# Recognition of a DUF4145 domain by a helical minibinder

The target is a DUF4145 domain-containing protein from Betaproteobacteria. Its site is a largely helical surface where hydrophobic and charged side chains lie close together.

Target sequence: MELSEIDQTQITSRAIELMGGAEAFYTAADKELDEIQRKWNQNIDLIGRILRAHLFVEHYMTEYITNTNSRLGDLNQARLSFVQKTALLDATNPDMTDILPGIRQLNRIRNRLAHNLDVQVTGEDAKTFLESERFAALRAAREREKPVSSEPIDVLEDFAQHTSIVFSYEFTPLSHAMTQAITEAHAGKPDK

Starting binder, 63 residues in three helices: MIWTEEEYQKEFLLYIFFDLFEEYKDDEEMIEIIEELFEDVFYEFFGDDNAEDIIEAFREYFE

Predicted structure:
Amino acid sequence: MELSEIDQTQITSRAIELMGGAEAFYTAADKELDEIQRKWNQNIDLIGRILRAHLFVEHYMTEYITNTNSRLGDLNQARLSFVQKTALLDATNPDMTDILPGIRQLNRIRNRLAHNLDVQVTGEDAKTFLESERFAALRAAREREKPVSSEPIDVLEDFAQHTSIVFSYEFTPLSHAMTQAITEAHAGKPDK
Amino acid sequence: MIWTEEEYQKEFLLYIFFDLFEEYKDDEEMIEIIEELFEDVFYEFFGDDNAEDIIEAFREYFE
């Protein structure tokens, strides 16, 4: 008689008896497993979305700094930190000061990951992103078409994507063409 | 939520419109030109009813 086979069967049968039957026992075990799996999968997705947003912002911020500061030379070789890059943004430019608090908050949220994997994006975090007046105004305009999510992680991702437009806008052919067309119309207005 | 290519284009168009509207907000003739230019584009991307509502939202924001 093998001790392992008898002990396992007796232990399982006794545990089932203590739980009030097999249905109760297996339901509880499934619930515990489901909770662990839910936490694991939720945290992985949230971590990935935060890190992706942070990398996305840093990419476009680096491009912007490079495009606006020809004197810096090979900025990609300098290996600047995210914080150092934010310090290079022109604090007198309203487009930059509008998004700076949100960019700093995104970096603080990303740094929370260094301390634990159970990081959350809070309503207070979302309020900081929405302090960007342009970001908030553009979201309000989109709401005329369809509802926009107020979940903090969704606001974080929307903000990150908004910054890519802010950082790239003046270097796009489309913005140049629209600006030139309007400037020409303004200068040539017949009733001026 | 990750923007689709279409959603990105919509956001870019809204950003351009906001920027131009802000620059010319005190020049009603220029605002009308900007609105006319963007109304057809907004119709293509947001639909007829939404295009007018969006333009009105910007007028309200800058009032």
């Amino acid at each position: 008689m093998e001790l392992s086979e008898i002990d396992q069967t007796q232990i399982t049968s006794r545990a089932i008896e203590l739980m009030g039957g097999a249905e109760a026992f297996y339901t509880a075990a499934d619930k515990e497993l489901d909770e662990i799996q839910r936490k694991w999968n939720q945290n992985i997705d949230l971590i990935g979305r935060i890190l992706r947003a942070h990398l996305f912002v840093e990419h476009y911020m680096t491009e912007y700094i490079t495009n606006t500061n020809s004197r810096l030379g090979d900025l990609n070789q300098a290996r600047l930190s995210f914080v150092q890059k934010t310090a290079l943004l022109d604090a007198t430019n309203p487009d930059m000061t509008d998004i700076l608090p949100g960019i700093r908050q995104l970096n603080r949220i990303r740094n929370r990951l260094a301390h634990n994997l159970d990081v959350q994006v809070t309503g207070e975090d979302a309020k900081t992103f929405l302090e960007s007046e342009r970001f908030a105004a553009l979201r309000a305009a989109r709401e005329r078409e369809k509802p926009v999510s107020s979940e903090p992680i969704d606001v974080l991702e929307d903000f990150a994507q908004h910054t890519s437009i802010v950082f790239s806008y003046e270097f796009t052919p489309l913005s140049h063409a629209m600006t030139q067309a309007i400037t020409e119309a303004h200068a040539g207005k017949p009733d001026k | 939520m990750i923007w689709t290519e279409e959603e990105y284009q919509k956001e870019f168009l809204l950003y351009i419109f906001f920027d131009l509207f802000e620059e010319y907000k005190d020049d009603e003739e220029m605002i009308e030109i900007i609105e006319e230019l963007f109304e057809d584009v907004f119709y293509e991307f947001f639909g007829d009813d939404n295009a007018e509502d969006i333009i009105e939202a910007f007028r309200e924001y800058f009032e």

Binder helix 1 runs past target R134, L138, I165 and Y169. Helix 2 lies against M178 and I182, and helix 3 against A137, A141 and R144. Mutations are always in the binder, and residues numbered above 63 are always the target's.

All structures and outcomes here come from computation, not from measured affinities. Each mutant is built on and compared with the best design so far, called the reference.

## Helix 1 and the Y169 face

The first mutant combines I16M and D19K. Binder I16 packs against Y169, L174 and M178, while D19 forms a salt bridge with R134 and a hydrogen bond with Y169. In the model, the mutant looks like an improvement, and it becomes the reference. M16 keeps the same neighbours, and K19 pairs with D95 despite lying near the like charge of R134. Either methionine's flexibility or the new partner at position 19 could be responsible.

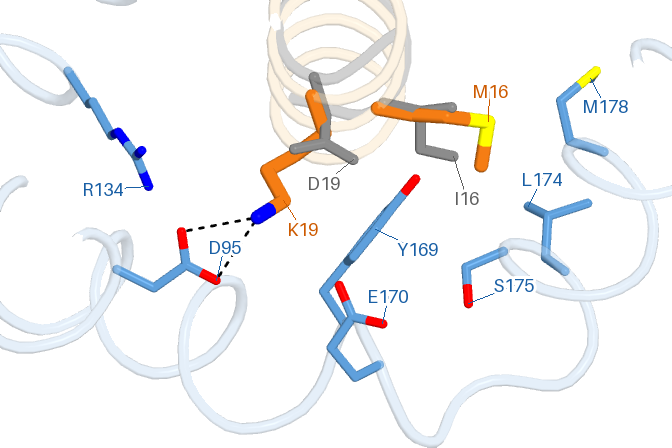
I16M and D19K near target D95, R134, Y169 and M178, with old side chains in gray, new ones in orange and target residues in blue. In every panel, a dashed line is a polar contact in that particular model; a bond that most other predictions lack is treated as absent in the text.

K10Q and Y24F alter a lysine paired with E145 and a tyrosine that grazes T183. Once they are made, the predicted interaction is undermined. Q10 hardly reaches E145, and F24 stays as marginal as the tyrosine. The lost ion pair is a plausible cause, although binder E29 also loses its bridge to K189.

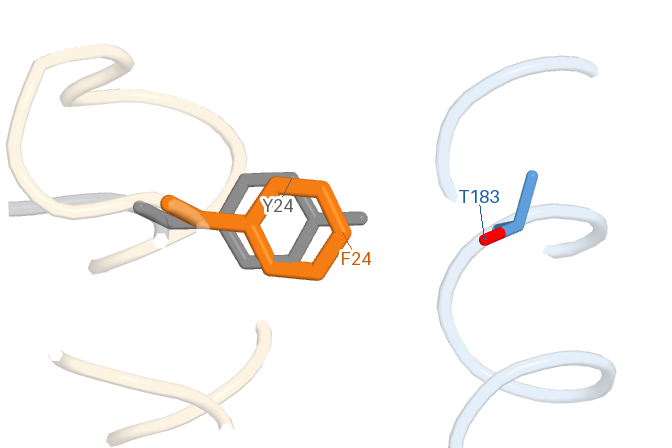
Y24F beside target T183.

Y15R and E22R replace a ring nestled among L138, H162, I165, V166 and Y169 and a glutamate paired with R134. The variant's modelled grip is far looser than before. Both arginines pair with D95, but R15 gives up L138 and H162, and R22 sits near R134. The new salt bridges probably cannot repay the lost aromatic packing and added repulsion.

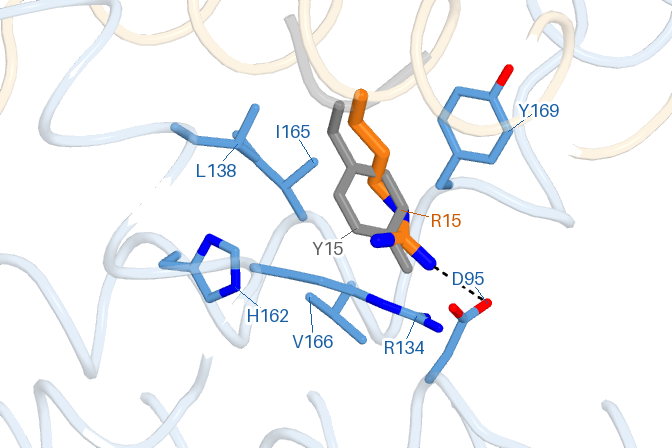
Y15R among target D95, L138, H162, I165 and Y169.

## The binder's N-terminus and the surface from D95 to I182

I2K and L37F change residues that rest on target R52 and I182, respectively. The prediction looks like a wash, and the reference stands. K2 finds no stable partner, while F37 packs against M178. The contact with R52 may matter little, or the two changes may offset each other.

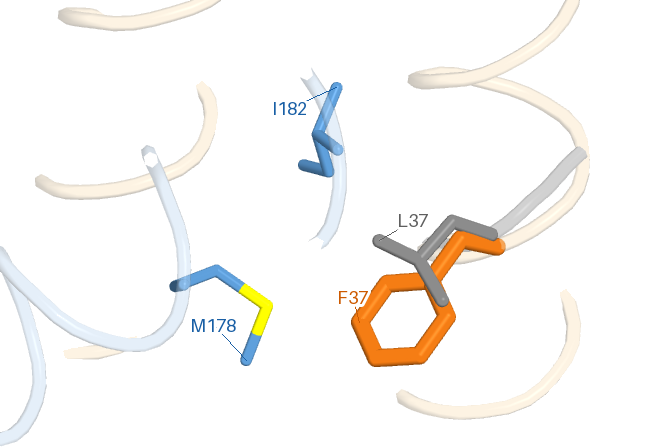
L37F near target M178 and I182.

I2H and M16F replace the isoleucine on target R52 and the methionine against Y169, L174 and M178. With both in place, the computed interaction is severely weakened. H2 hydrogen-bonds to E157 and D158, but the backbone of binder M1 loses its bonds to E157 and Q161. F16 trades L174 for S175. A rigid ring may fit poorly here, though the disturbed N-terminus could equally be to blame.

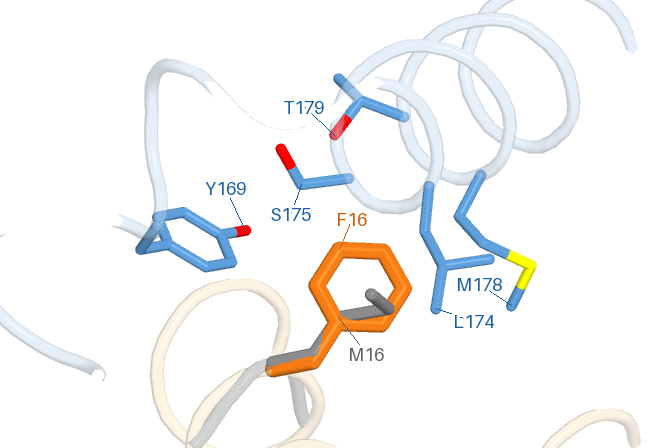
M16F among target Y169, L174, S175 and M178.

K19Q neutralizes the lysine that pairs with D95 and lies against Y169, near R134. The predicted grip is no tighter or looser than before, so lysine stays. Q19 hydrogen-bonds to D95 and retains the packing on Y169. A positive charge appears optional, perhaps because its attraction to D95 comes with repulsion from R134.

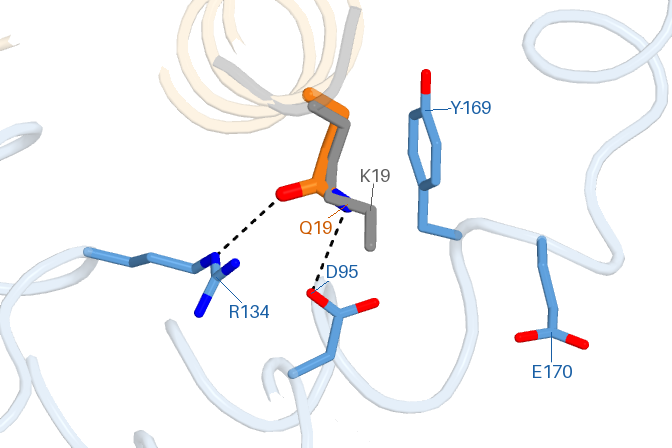
K19Q near target D95, R134 and Y169.

M30L changes a helix 2 residue that leans on H186. The mutant looks even with the reference in the model and is not kept. L30 touches both H186 and I182, suggesting that either aliphatic side chain serves.

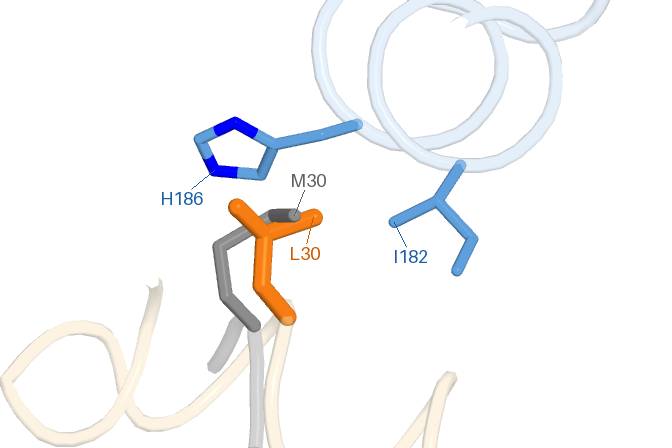
M30L beside target I182 and H186.

## Helix 3 and the middle of helix 1

F18H and I54E put polar groups in place of a ring on R134 and an isoleucine on A141 and R144. Once they are made, the modelled interaction suffers. H18 hydrogen-bonds to R134 and packs against it, A137 and L138. E54, however, loses the isoleucine's packing and approaches the like charge of E145, while binder F46 and N50 lose contact with that residue. Position 54 is the likelier culprit, though the pair does not isolate it.

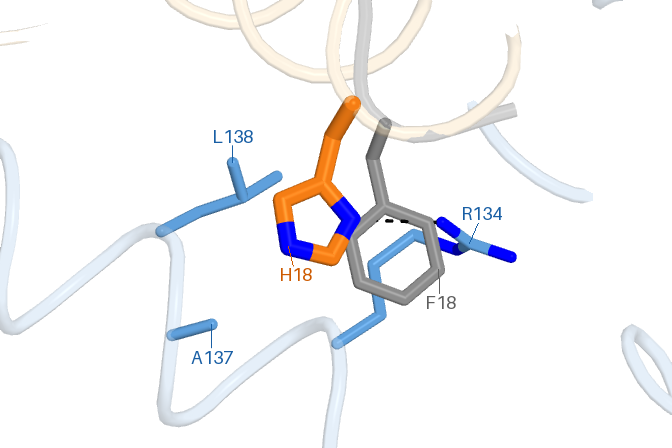
F18H near target R134, A137 and L138.

I34V and Y61E affect an isoleucine on I182 and a tyrosine on A137. The variant's predicted hold is looser than before. V34 still reaches I182, but E61 has no lasting contact. A carboxylate is probably poor cover for an alanine, and the smaller valine may also contribute.

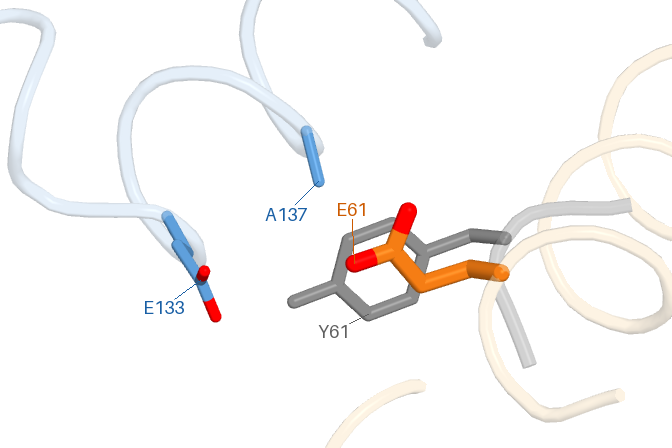
Y61E near target E133 and A137.

Y15F and E29L remove the hydroxyl from the ring between L138 and Y169, and a glutamate that pairs with K189. The computed result looks like a draw, leaving the reference unchanged. F15 keeps all the tyrosine's packing partners, while L29 makes no consistent contact. The ring seems to be what counts at position 15, and the K189 bridge appears dispensable.

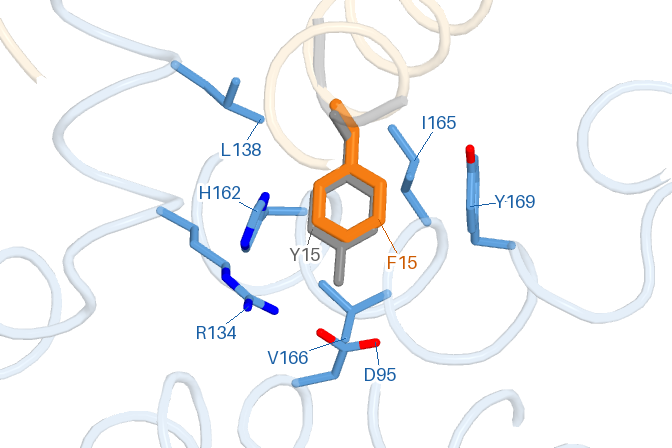
Y15F among target L138, H162, I165, V166 and Y169.

F58Y adds a hydroxyl to a helix 3 ring that packs against L138 and A141. With this change, the predicted interaction is weakened. Y58 only brushes those residues, and binder D53 loses its backbone hydrogen bond to R144. The hydroxyl is probably hard to accommodate in this nonpolar spot and may shift the helix.

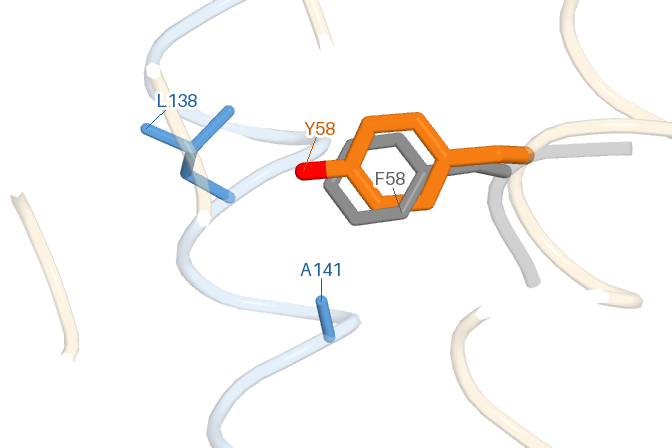
F58Y beside target L138 and A141.

K19R revisits the lysine between D95, R134 and Y169. The modelled grip is much as before, and lysine is again retained. R19 bridges to both D95 and E170 but remains near R134. Lysine, glutamine and arginine all fare alike, suggesting that reaching D95 while lying against Y169 is sufficient.

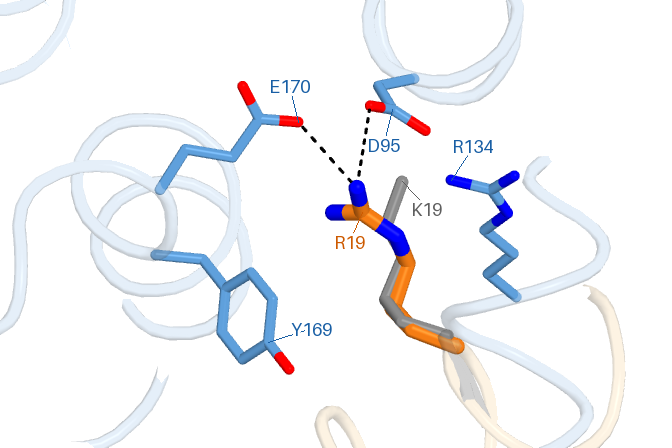
K19R among target D95, R134, Y169 and E170.

M16V shortens the side chain that meets Y169, L174 and M178. The mutant looks like a step backward in the prediction. V16 keeps Y169 and M178 but no longer touches L174. Phenylalanine also missed L174, so this hollow may favor a side chain that is both long and pliable.

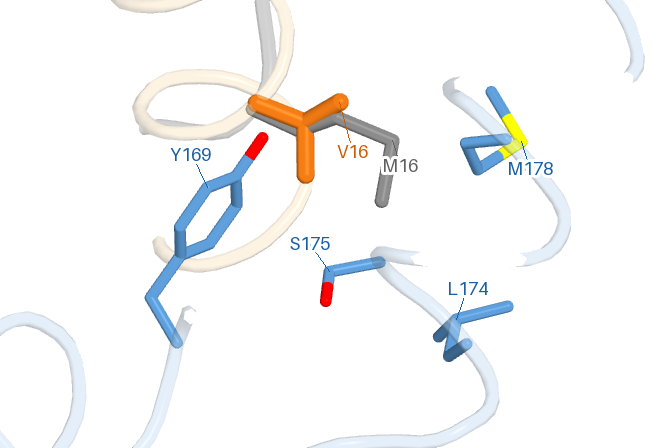
M16V among target Y169, L174 and M178.

## Around I165 and the stretch from A141 to E145

Y8W and Y61V change tyrosines that rest on I165 and A137, respectively. Once they are made, the predicted interaction is preserved as in the reference, which stays. W8 spreads across target F56, Q161, S164 and I165, and V61 still covers A137. A small nonpolar residue may suffice at position 61, unless the broader tryptophan masks a loss.

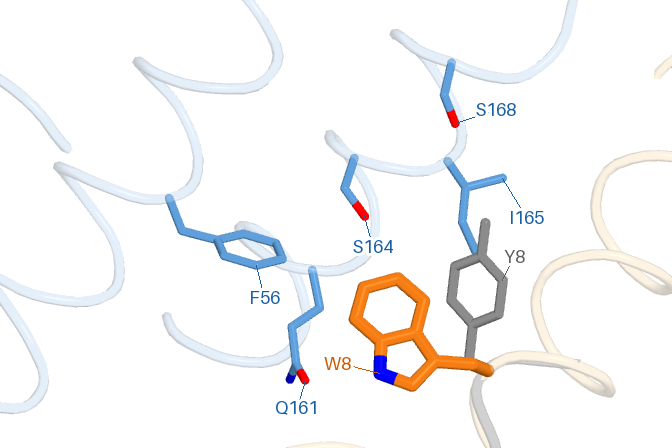
Y8W near target F56, Q161, S164 and I165.

E22V and F46Y replace the glutamate that pairs with R134, close to D95, and a ring lying on E145. The variant's computed grip is looser than before. V22 loses touch with the target, whereas Y46 stays on E145. The missing R134 bridge is a reasonable suspect and was also lost with E22R, but neither mutant changes position 22 alone.

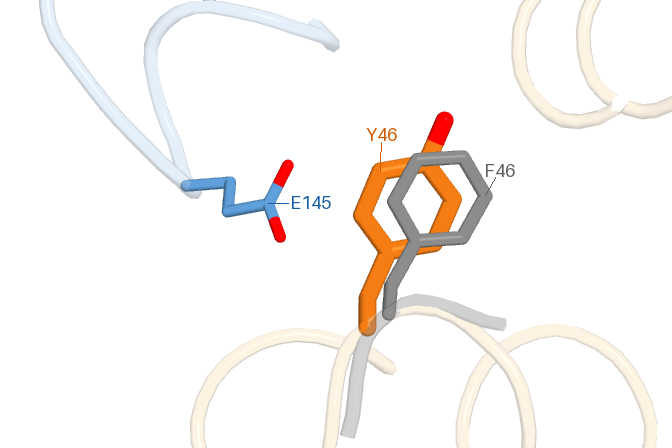
F46Y beside target E145.

E11H replaces a helix 1 glutamate that packs against R142 and forms a salt bridge with it. In the model, the mutant looks like an improvement, and it becomes the reference. H11 hydrogen-bonds to R142 and H162 and packs against both, as well as L138 and I165. The imidazole probably fills this partly polar pocket better than a carboxylate, enough to outweigh the contacts that binder D53 and E60 lose with R144.

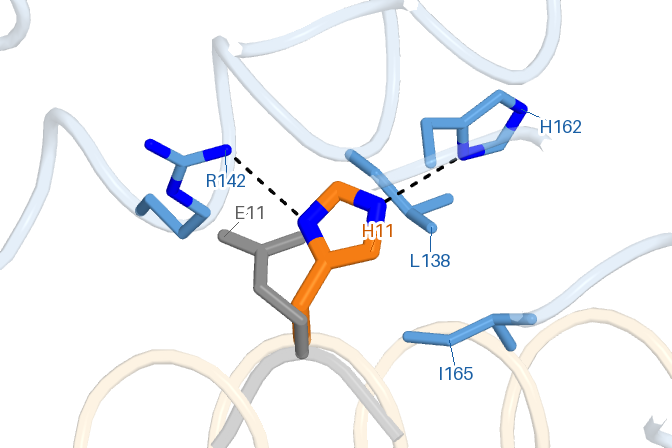
E11H among target L138, R142, H162 and I165.

I54S shrinks the helix 3 residue that packs against A141 and R144. Once it is made, the predicted interaction is badly undermined. S54 scarcely meets A141, and binder H11 and M16 lose their packing on H162 and L174. The isoleucine may brace the binder as a whole, which would also fit the decline seen in the mutant carrying I54E.

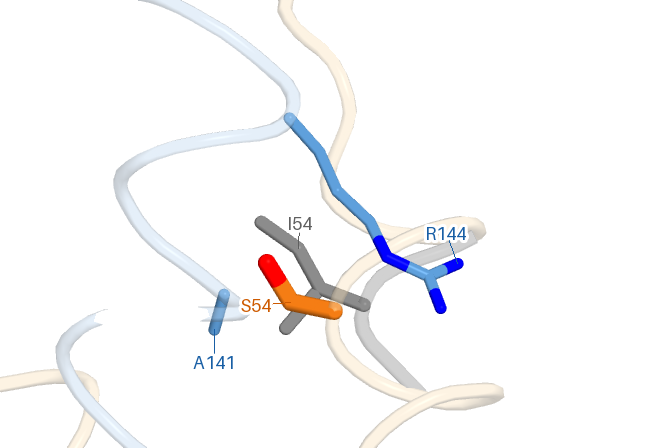
I54S beside target A141 and R144.

## What the target wants

The best design overall carries E11H, I16M and D19K. Its interface is modelled with confidence, and it is predicted to bind better than the starting design.

Final binder: MIWTEEEYQKHFLLYMFFKLFEEYKDDEEMIEIIEELFEDVFYEFFGDDNAEDIIEAFREYFE

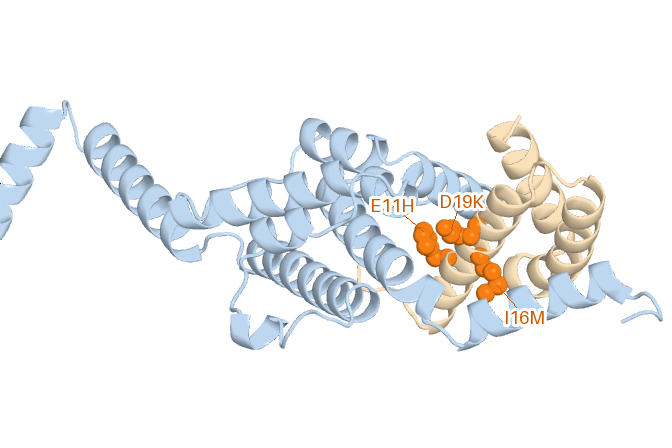
The final complex, with the target in pale blue, the binder in pale orange and the side chains changed by E11H, I16M and D19K as orange spheres.

The predictions favor a closely fitted helix 1. They prefer histidine at binder position 11, between R142 and H162, an aromatic ring at 15, and methionine at 16, reaching L174. Position 19 accepts several long polar side chains that meet D95. Evidence from double mutants also supports keeping the salt bridges from binder K10 to E145 and from binder E22 to R134.

On helix 3, they favor isoleucine at 54 and phenylalanine at 58, covering the surface around A141, and probably a nonpolar contact from 61 to A137. Positions 8, 29, 30 and 37 appear more forgiving.

The changes to avoid are those that shorten the side chain at 16 or put polar groups at 54 or 58, and probably those that put a charge at 15 or 61. In these models, an extra salt bridge is no reliable gain, while well-fitted packing is usually worth keeping.